# Fitting a minibinder to the helices of archaeal prefoldin beta

The surface covered by this binder was long and narrow, running along two neighbouring helices of prefoldin subunit beta, part of an archaeal chaperone. Leucines, tyrosines and a methionine offered nonpolar patches, interspersed with amides and charged side chains. An 89-residue minibinder lay against this surface, mainly through its second and third helices.

The target sequence was: MVDLNLGPYVQDQMKQAETLQKQLETLLAQQYQYEVKSREDKKTLEYLNKSNNDDEIYRGVGTILVKVKDVESFKKEIEEDVEISEMRLKSIKEQVNQLNAKLKTITDEINKLYQKGNVKN

The starting binder was: SKEELKKAIEELEYQVEFAENVLEEVKENKKKGKNPYKEIKKLLKIMQNYIKAQGLVSILPKDELGEIYVKLFKKLSKYISEILKEASS

Predicted complex (target, then binder):
């Protein structure tokens, strides 16, 4: 049996969890933004692939709409944006997985301490 | 599906309300000089549910329901951060 004062240890673990959770919040917000952008770009590509040469296509530039003169160049631009977004999503999801694993480790550790009765109410 | 997202929103609303109550309990116990061990146990369950709720973020639609879910998820994240801050100070 280990005779330790676990109050400060639990507080330190909670401080680490706070740091990790704040990092998670930032990453998950970025993940959502890239998920939305990728899905929107993919929908745009679907429409462009269905369009014909007679269709007039406009894109937003700030507060104005500008006619797209070169649809194939526009398609390639969107395809590149999707590739970048998907690459960044892969990196973000890996980081989220790592932070979730660290948080799970911390919560499991605290839970074990409560089960042993080593942390006083 | 749309029905599954609506149910997920209801569950997340409950978790946000629960986390808000836990934050208030931690603050009250801190003012009274009491140790918030019971509130910490509740926080651990909230964090488990938070980790599970992350799974929907990657598949949320860009519509009214998806935006509601994201808003609630951010609110839950904020309450968790505040509880952790109060419990660690």
């Amino acid at each position: 049996m280990v005779d330790l004062n676990l109050g400060p240890y639990v507080q330190d673990q909670m401080k680490q969890a706070e740091t990790l959770q704040k990092q998670l919040e930032t990453l998950l917000a970025q993940q959502y933004q890239y998920e939305v952008k990728s899905r929107e770009d993919k929908k745009t590509l679907e429409y462009l692939n269905k369009s014909n040469n007679d269709d007039e296509i406009y894109r937003g530039v700030g507060t104005i709409l500008v006619k797209v003169k070169d649809v194939e160049s526009f398609k390639k631009e969107i395809e590149e944006d999707v590739e970048i977004s998907e690459m960044r999503l892969k990196s973000i999801k890996e980081q989220v997985n790592q932070l979730n694993a660290k948080l799970k480790t911390i919560t499991d550790e605290i839970n074990k301490l409560y089960q042993k009765g080593n942390v006083k109410n | 599906s749309k029905e599954e997202l609506k149910k997920a929103i209801e569950e997340l609303e409950y978790q946000v309300e629960f986390a808000e109550n836990v934050l208030e309990e931690v603050k009250e116990n801190k003012k009274k000089g009491k140790n918030p061990y019971k509130e910490i146990k509740k926080l651990l369950k909230i964090m488990q549910n938070y980790i599970k709720a992350q799974g929907l973020v990657s598949i949320l639609p860009k519509d009214e329901l998806g935006e509601i879910y994201v808003k609630l998820f951010k609110k839950l994240s904020k309450y968790i951060s505040e509880i952790l801050k109060e419990a660690s100070s």

Nothing was measured at the bench, so every structure and every change in binding was a model's prediction. A script chose the edits, and each mutant was built on and compared with the best design so far, which we will call the baseline. Edits always refer to binder residues.

## Along the two contact helices

The first mutant, Q54T/S88A, was predicted to diminish binding. In the baseline, binder Q54 lay against target L28 and hydrogen-bonded to target N100, while binder S88 touched target M14 and K15. Threonine may have been too short to reach the asparagine, but the mutant could not be placed reliably on the target, and neither edit could be blamed alone.

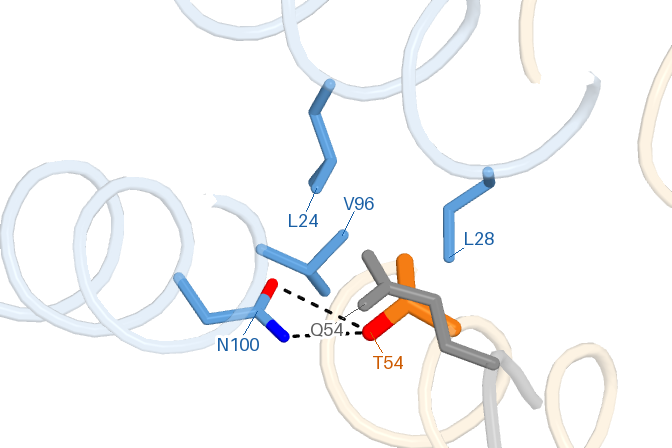
Q54T is shown near target L24, L28, V96 and N100, with the old side chain gray, the new one orange and the target residues blue. Throughout, dashed lines are the polar contacts of just the one model drawn; the text follows the consensus of the predictions, so the two can differ.

Y37M/I80T was also a poorer predicted binder. Binder Y37 had rested on target Y114, and binder I80 on target Q21. Giving up an aromatic ring and shrinking a hydrophobic side chain plausibly loosened both sites, though no dependable arrangement emerged to confirm it.

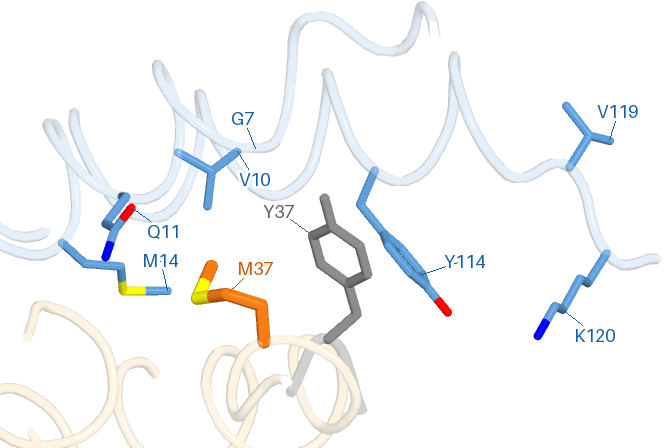
Y37M is shown with target residues including V10, M14 and Y114.

With L84F, predicted binding was stronger. The leucine had contacted target M14, A17 and E18, and phenylalanine kept these while also reaching target Q21 and L103. The larger ring apparently filled space between the two target helices. Binder A87 also gained target M14, although binder K62 left target V36 and binder S81 lost its hydrogen bond to target Q21. Here we can credit a single edit, and L84F entered the baseline.

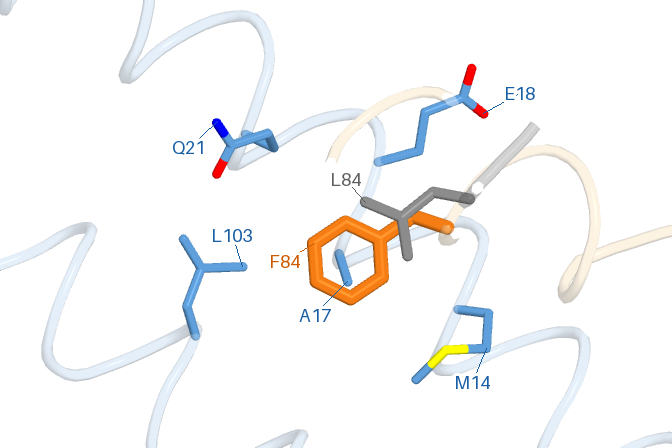
L84F is shown with target M14, A17, E18, Q21 and L103.

S77T/A87Y was predicted to be severely damaging. Both binder positions had held small residues close to the target, S77 against target E25 and A87 against target M14. The extra bulk may have crowded the interface, but the resulting complex was too uncertain to tell.

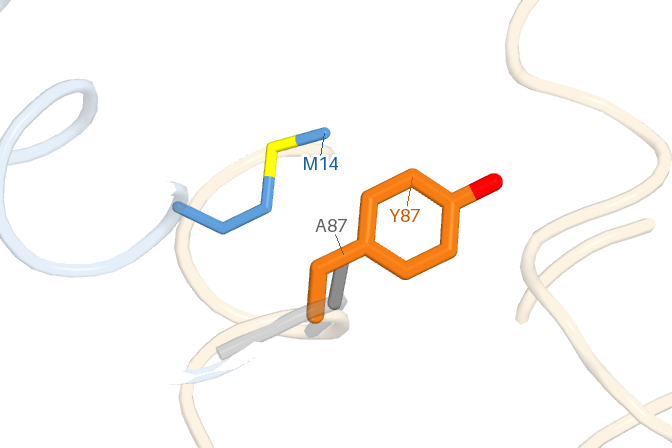
A87Y is shown beside target M14.

## The ends and edges of the interface

Y37E/S58H was predicted to diminish binding greatly. In this baseline, binder Y37 hydrogen-bonded to the backbone of target L6 and G7 and lay against target V10 and Y114; glutamate kept only the Y114 contact. At the other end, binder H58 bonded to target Q31, replacing the backbone bond from binder S58 to target R39. Binder K62 gained contact with that arginine but lost its salt bridge to target E40, while binder L60 and A87 lost their links to target R39 and M14, respectively. With both ends disturbed, either edit could have been responsible.

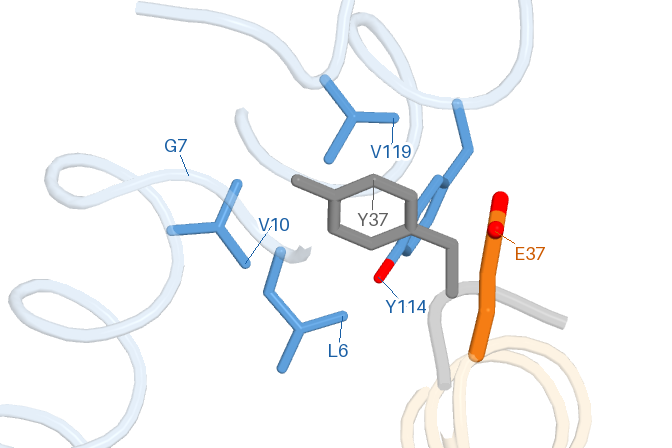
Y37E is shown with target L6, G7, V10, Y114 and V119.

S89N was predicted to be tolerated, with no real gain. The binder's terminal residue hydrogen-bonded to target Q11 through its backbone both before and after, which probably explains why the side chain mattered little. Additional contacts with target Y32, E35 and N121 brought no evident benefit, and the edit was not kept.

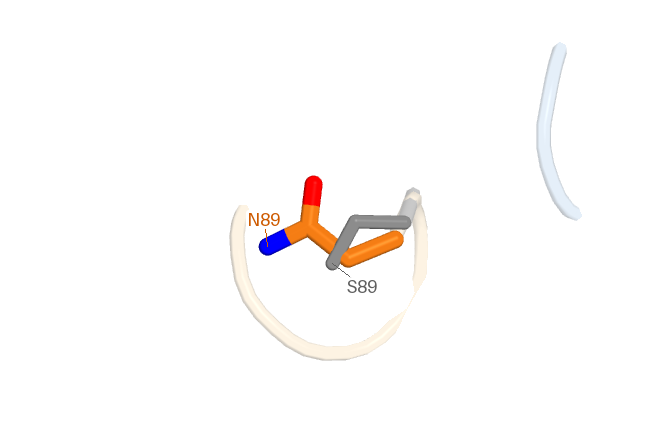
S89N is shown with no target residue near enough to be drawn.

K85R likewise left predicted binding about the same. Arginine lay against target E18 as lysine had, one long, positive side chain standing in for another. Binder V57 picked up a contact with target Y32, but the baseline stayed as it was.

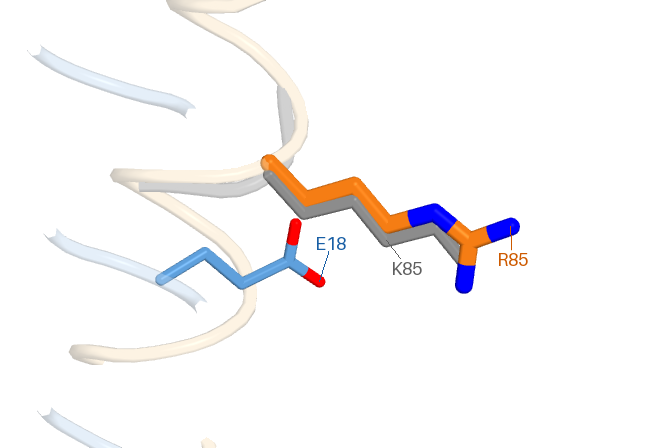
K85R is shown beside target E18.

Predicted binding was much weaker for I59N/K74V. Binder I59 had only grazed target R39, and asparagine made no lasting contact; binder position 74 made none as either lysine or valine. Beyond binder A87 slipping off target M14, the contacts offered little to explain so large a loss.

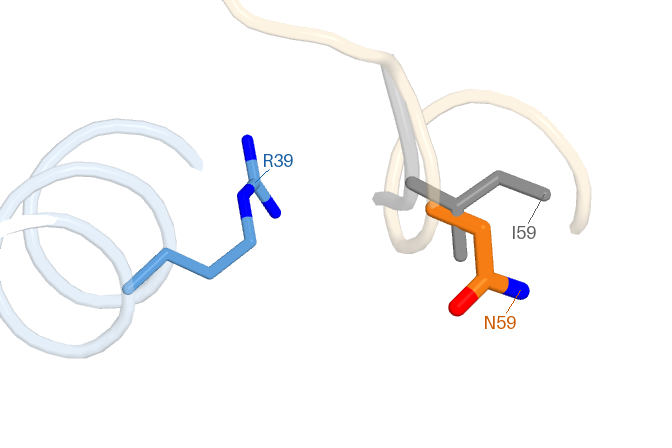
I59N is shown near target R39.

G66K made a far poorer predicted binder. The glycine had no consistent partner on the target, and the mutant had no trustworthy placement, so the contacts did not explain the result. Perhaps there was no room for a long, charged side chain at this point in binder helix 3.

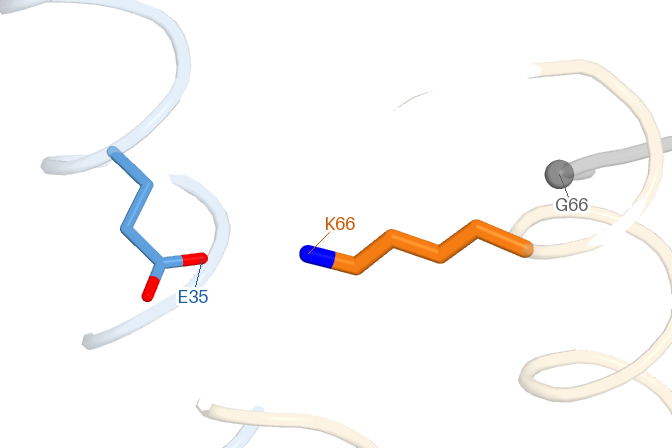
G66K is shown near target E35.

## The polar groups of helix 2

Y50F was predicted to be highly damaging. Binder Y50 had both touched and hydrogen-bonded to target Q21, and the edit removed only its hydroxyl group. The binder then found no convincing position on the target. From so small a chemical change, we can reasonably infer that the hydrogen bond helped hold the helices in register.

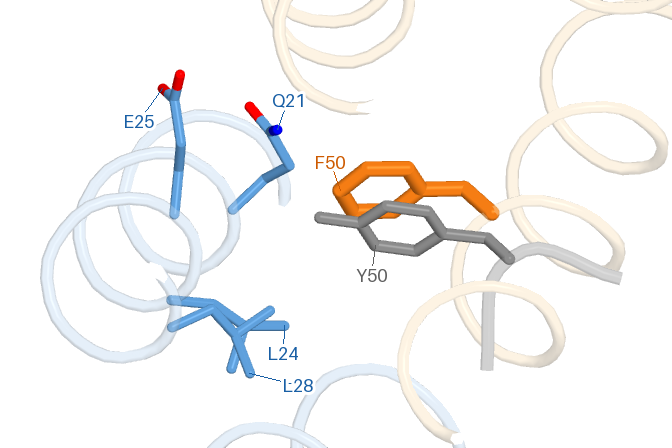
Y50F is shown with target Q21, L24, E25 and L28.

For Y37F/L60Y, predicted binding was again much weaker. Lacking the hydroxyl, binder F37 lost the bonds to the backbone of target L6 and G7; it also left target Y114, keeping only target V10. Binder Y60 merely brushed target R39, where the leucine had made a backbone hydrogen bond, and the salt bridge from binder K62 to target E40 disappeared. This mutant alone could not tell us which losses mattered.

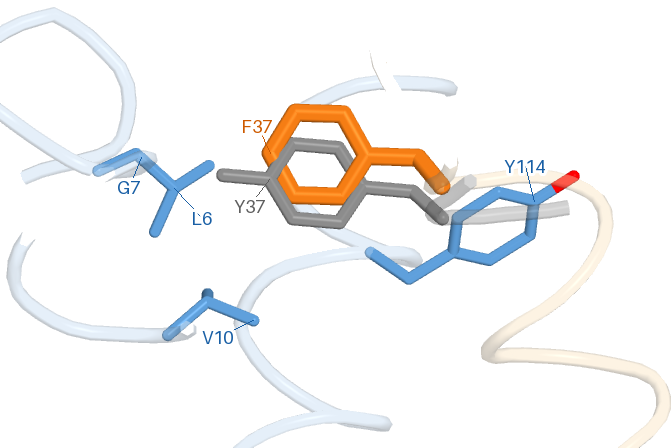
Y37F is shown with target L6, G7, V10 and Y114.

Q48N/K71Q was predicted to boost binding. Binder Q48 had lacked a regular partner, whereas the shorter asparagine hydrogen-bonded to target K104, suggesting that its amide was better placed. Binder N35 also gained a hydrogen bond to target Y114, and binder L43 settled against target T107. Binder position 71 made no lasting contact either way, so Q48N was the more obvious explanation, although it was not tested alone. Both edits joined L84F in the baseline.

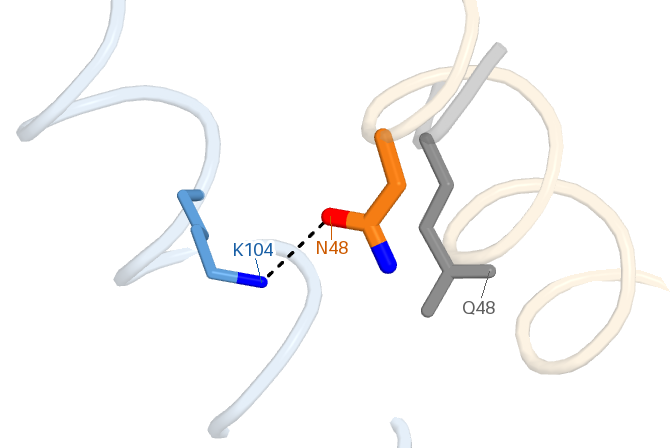
Q48N is shown beside target K104.

## The faces that meet the target

S81D/S88K was a much poorer predicted binder than this new baseline. Binder S81 had sat lightly among target E18, Q21, K22 and E25, and binder S88 against target M14 and K15. The edits therefore put an acid near two glutamates and a lysine near another lysine. Repulsion was a plausible cause, but there was no reliable complex in which to check it.

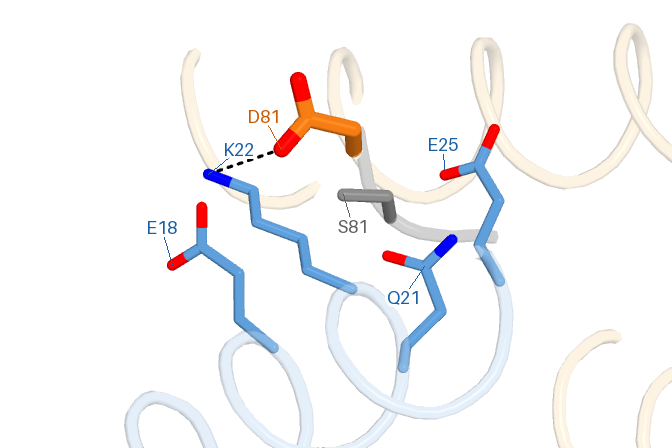
S81D is shown with target E18, Q21, K22 and E25.

P61D/I80S was predicted to diminish binding sharply. Binder P61 had only skimmed target R39, while binder I80 pressed on target Q21, and the mutant's placement was unresolved. Losing proline may have loosened the loop. Still, a smaller, polar residue at binder position 80 had now twice accompanied a loss, hinting that nonpolar bulk was useful there.

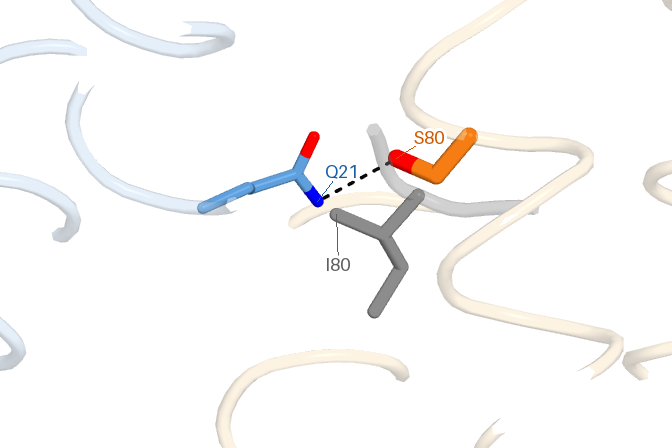
I80S is shown beside target Q21.

With I40Y/N48G, predicted binding was far weaker. Binder I40 had fitted against target M14 and I110, where tyrosine may have been too large. Glycine removed the amide that bonded to target K104, and it also tends to destabilize helices. Either could have contributed, and the new contacts could not be read with confidence.

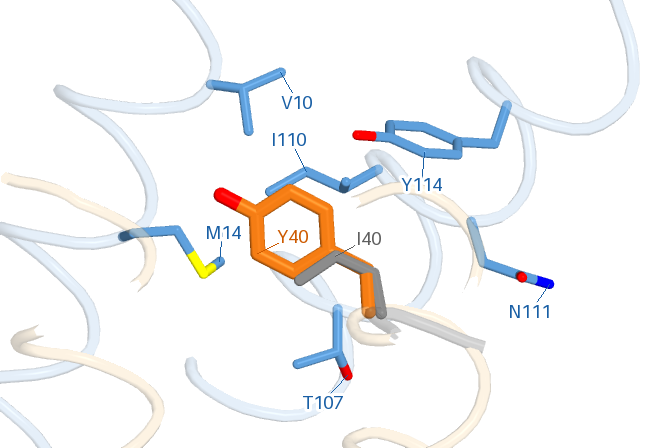
I40Y is laid onto the earlier design's pose, with target residues including M14, I110 and Y114.

S77H/S88D was predicted to be very damaging too. The serines had touched target E25 and target M14 and K15, respectively, and their replacements gave no well-defined complex. Every enlargement tried at either position had fared badly, consistent with limited room, though always alongside a second edit.

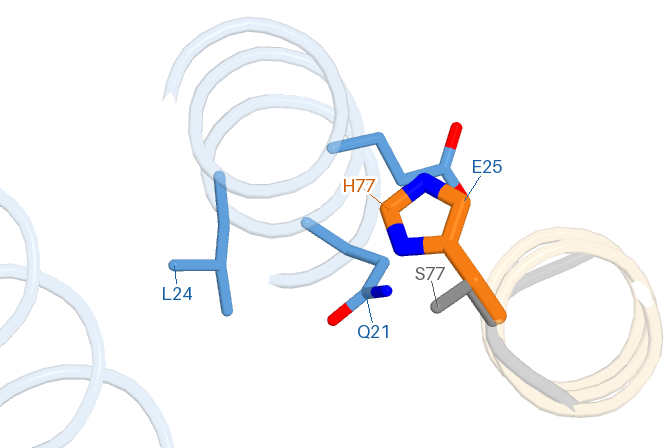
S77H is laid onto the earlier design's pose, with target Q21, L24 and E25.

## The loops and helix tips

K34R/L60F was predicted to be tolerated, and the baseline was retained. Binder position 34 had no regular target partner before or after. Binder F60 lost the backbone bond to target R39, and binder K62 traded its salt bridge with target E40 for contact with target V36. These polar links thus seemed dispensable. Recall that Y37F/L60Y lost them too, which casts more suspicion on Y37F in that pair.

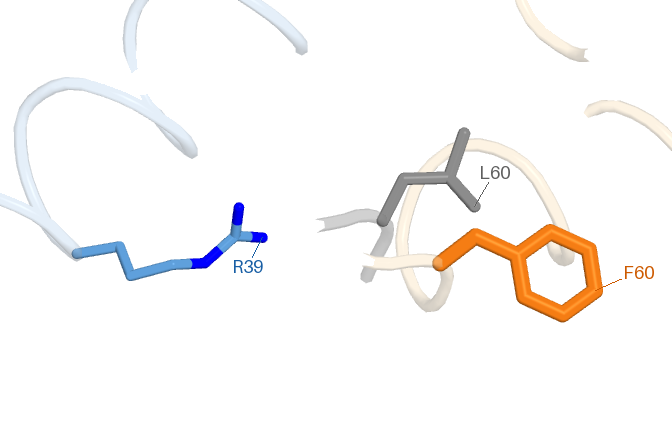
L60F is shown near target R39.

L56F/S88A was predicted to be advantageous, and both edits were kept. Binder position 56 made no lasting target contact as either residue, and alanine at binder position 88 preserved the contacts with target M14 and K15. Farther away, binder N35 shifted its hydrogen bond to the backbone of target Y114, binder P36 met that tyrosine, binder Y37 exchanged target V10 for N111, and binder I40 left target I110. Alanine may have steadied the helix, or phenylalanine the binder's own packing, but the contacts did not settle it. Since S88A also appeared in the first mutant, Q54T became the likelier cause of that earlier loss.

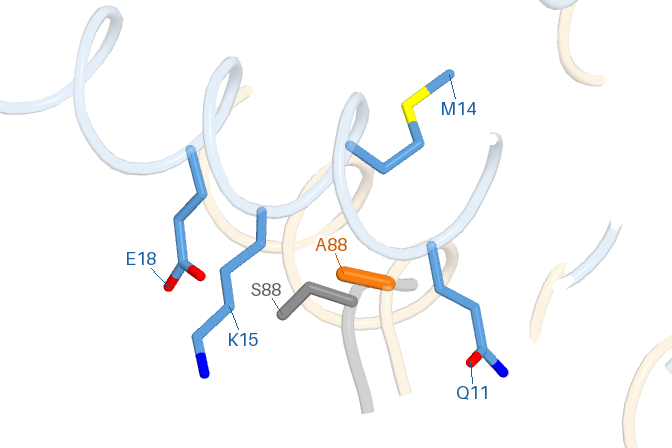
S88A is shown with target Q11, M14, K15 and E18.

## The whole interface

That mutant was the best design overall. It carried Q48N/L56F/K71Q/L84F/S88A, its interface was modelled with confidence, and its predicted binding was far stronger than that of the starting design.

Its sequence was: SKEELKKAIEELEYQVEFAENVLEEVKENKKKGKNPYKEIKKLLKIMNNYIKAQGFVSILPKDELGEIYVQLFKKLSKYISEIFKEAAS

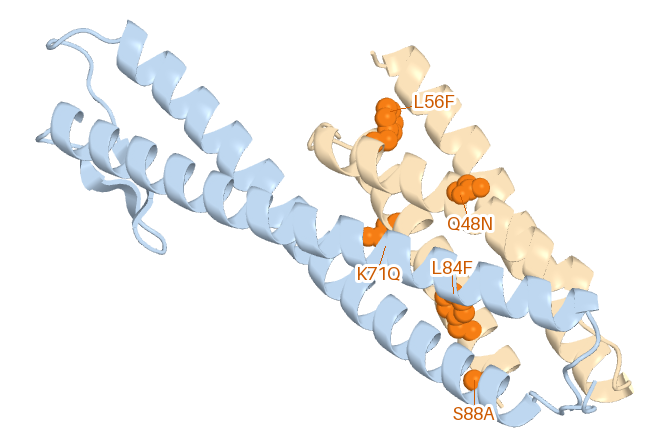
The final complex is shown with the target pale blue, the binder pale orange and the side chains that differ from the start as orange spheres.

So what did this target want from a binder? The clearest predictions favored phenylalanine at binder position 84, spanning target M14, Q21 and L103, and tyrosine at binder position 50, offering its hydroxyl to target Q21. Paired edits gave more tentative support to binder N48 and Q54 as amide partners for target K104 and N100, to binder Y37 beside target Y114, and to isoleucine at binder positions 40 and 80. Binder L44, M47, I51, V70 and F73 supplied further nonpolar packing, although they were never varied.

The predictions also favored keeping binder positions 77, 87 and 88 small, and retaining glycine over lysine at 66. They argued against stripping hydroxyls from the interface tyrosines and, less directly, against placing charges beside like charges on the target. The preferred binder was bulky where it could reach both target helices, small where it passed close to one, and polar where a hydrogen-bond partner lay within reach.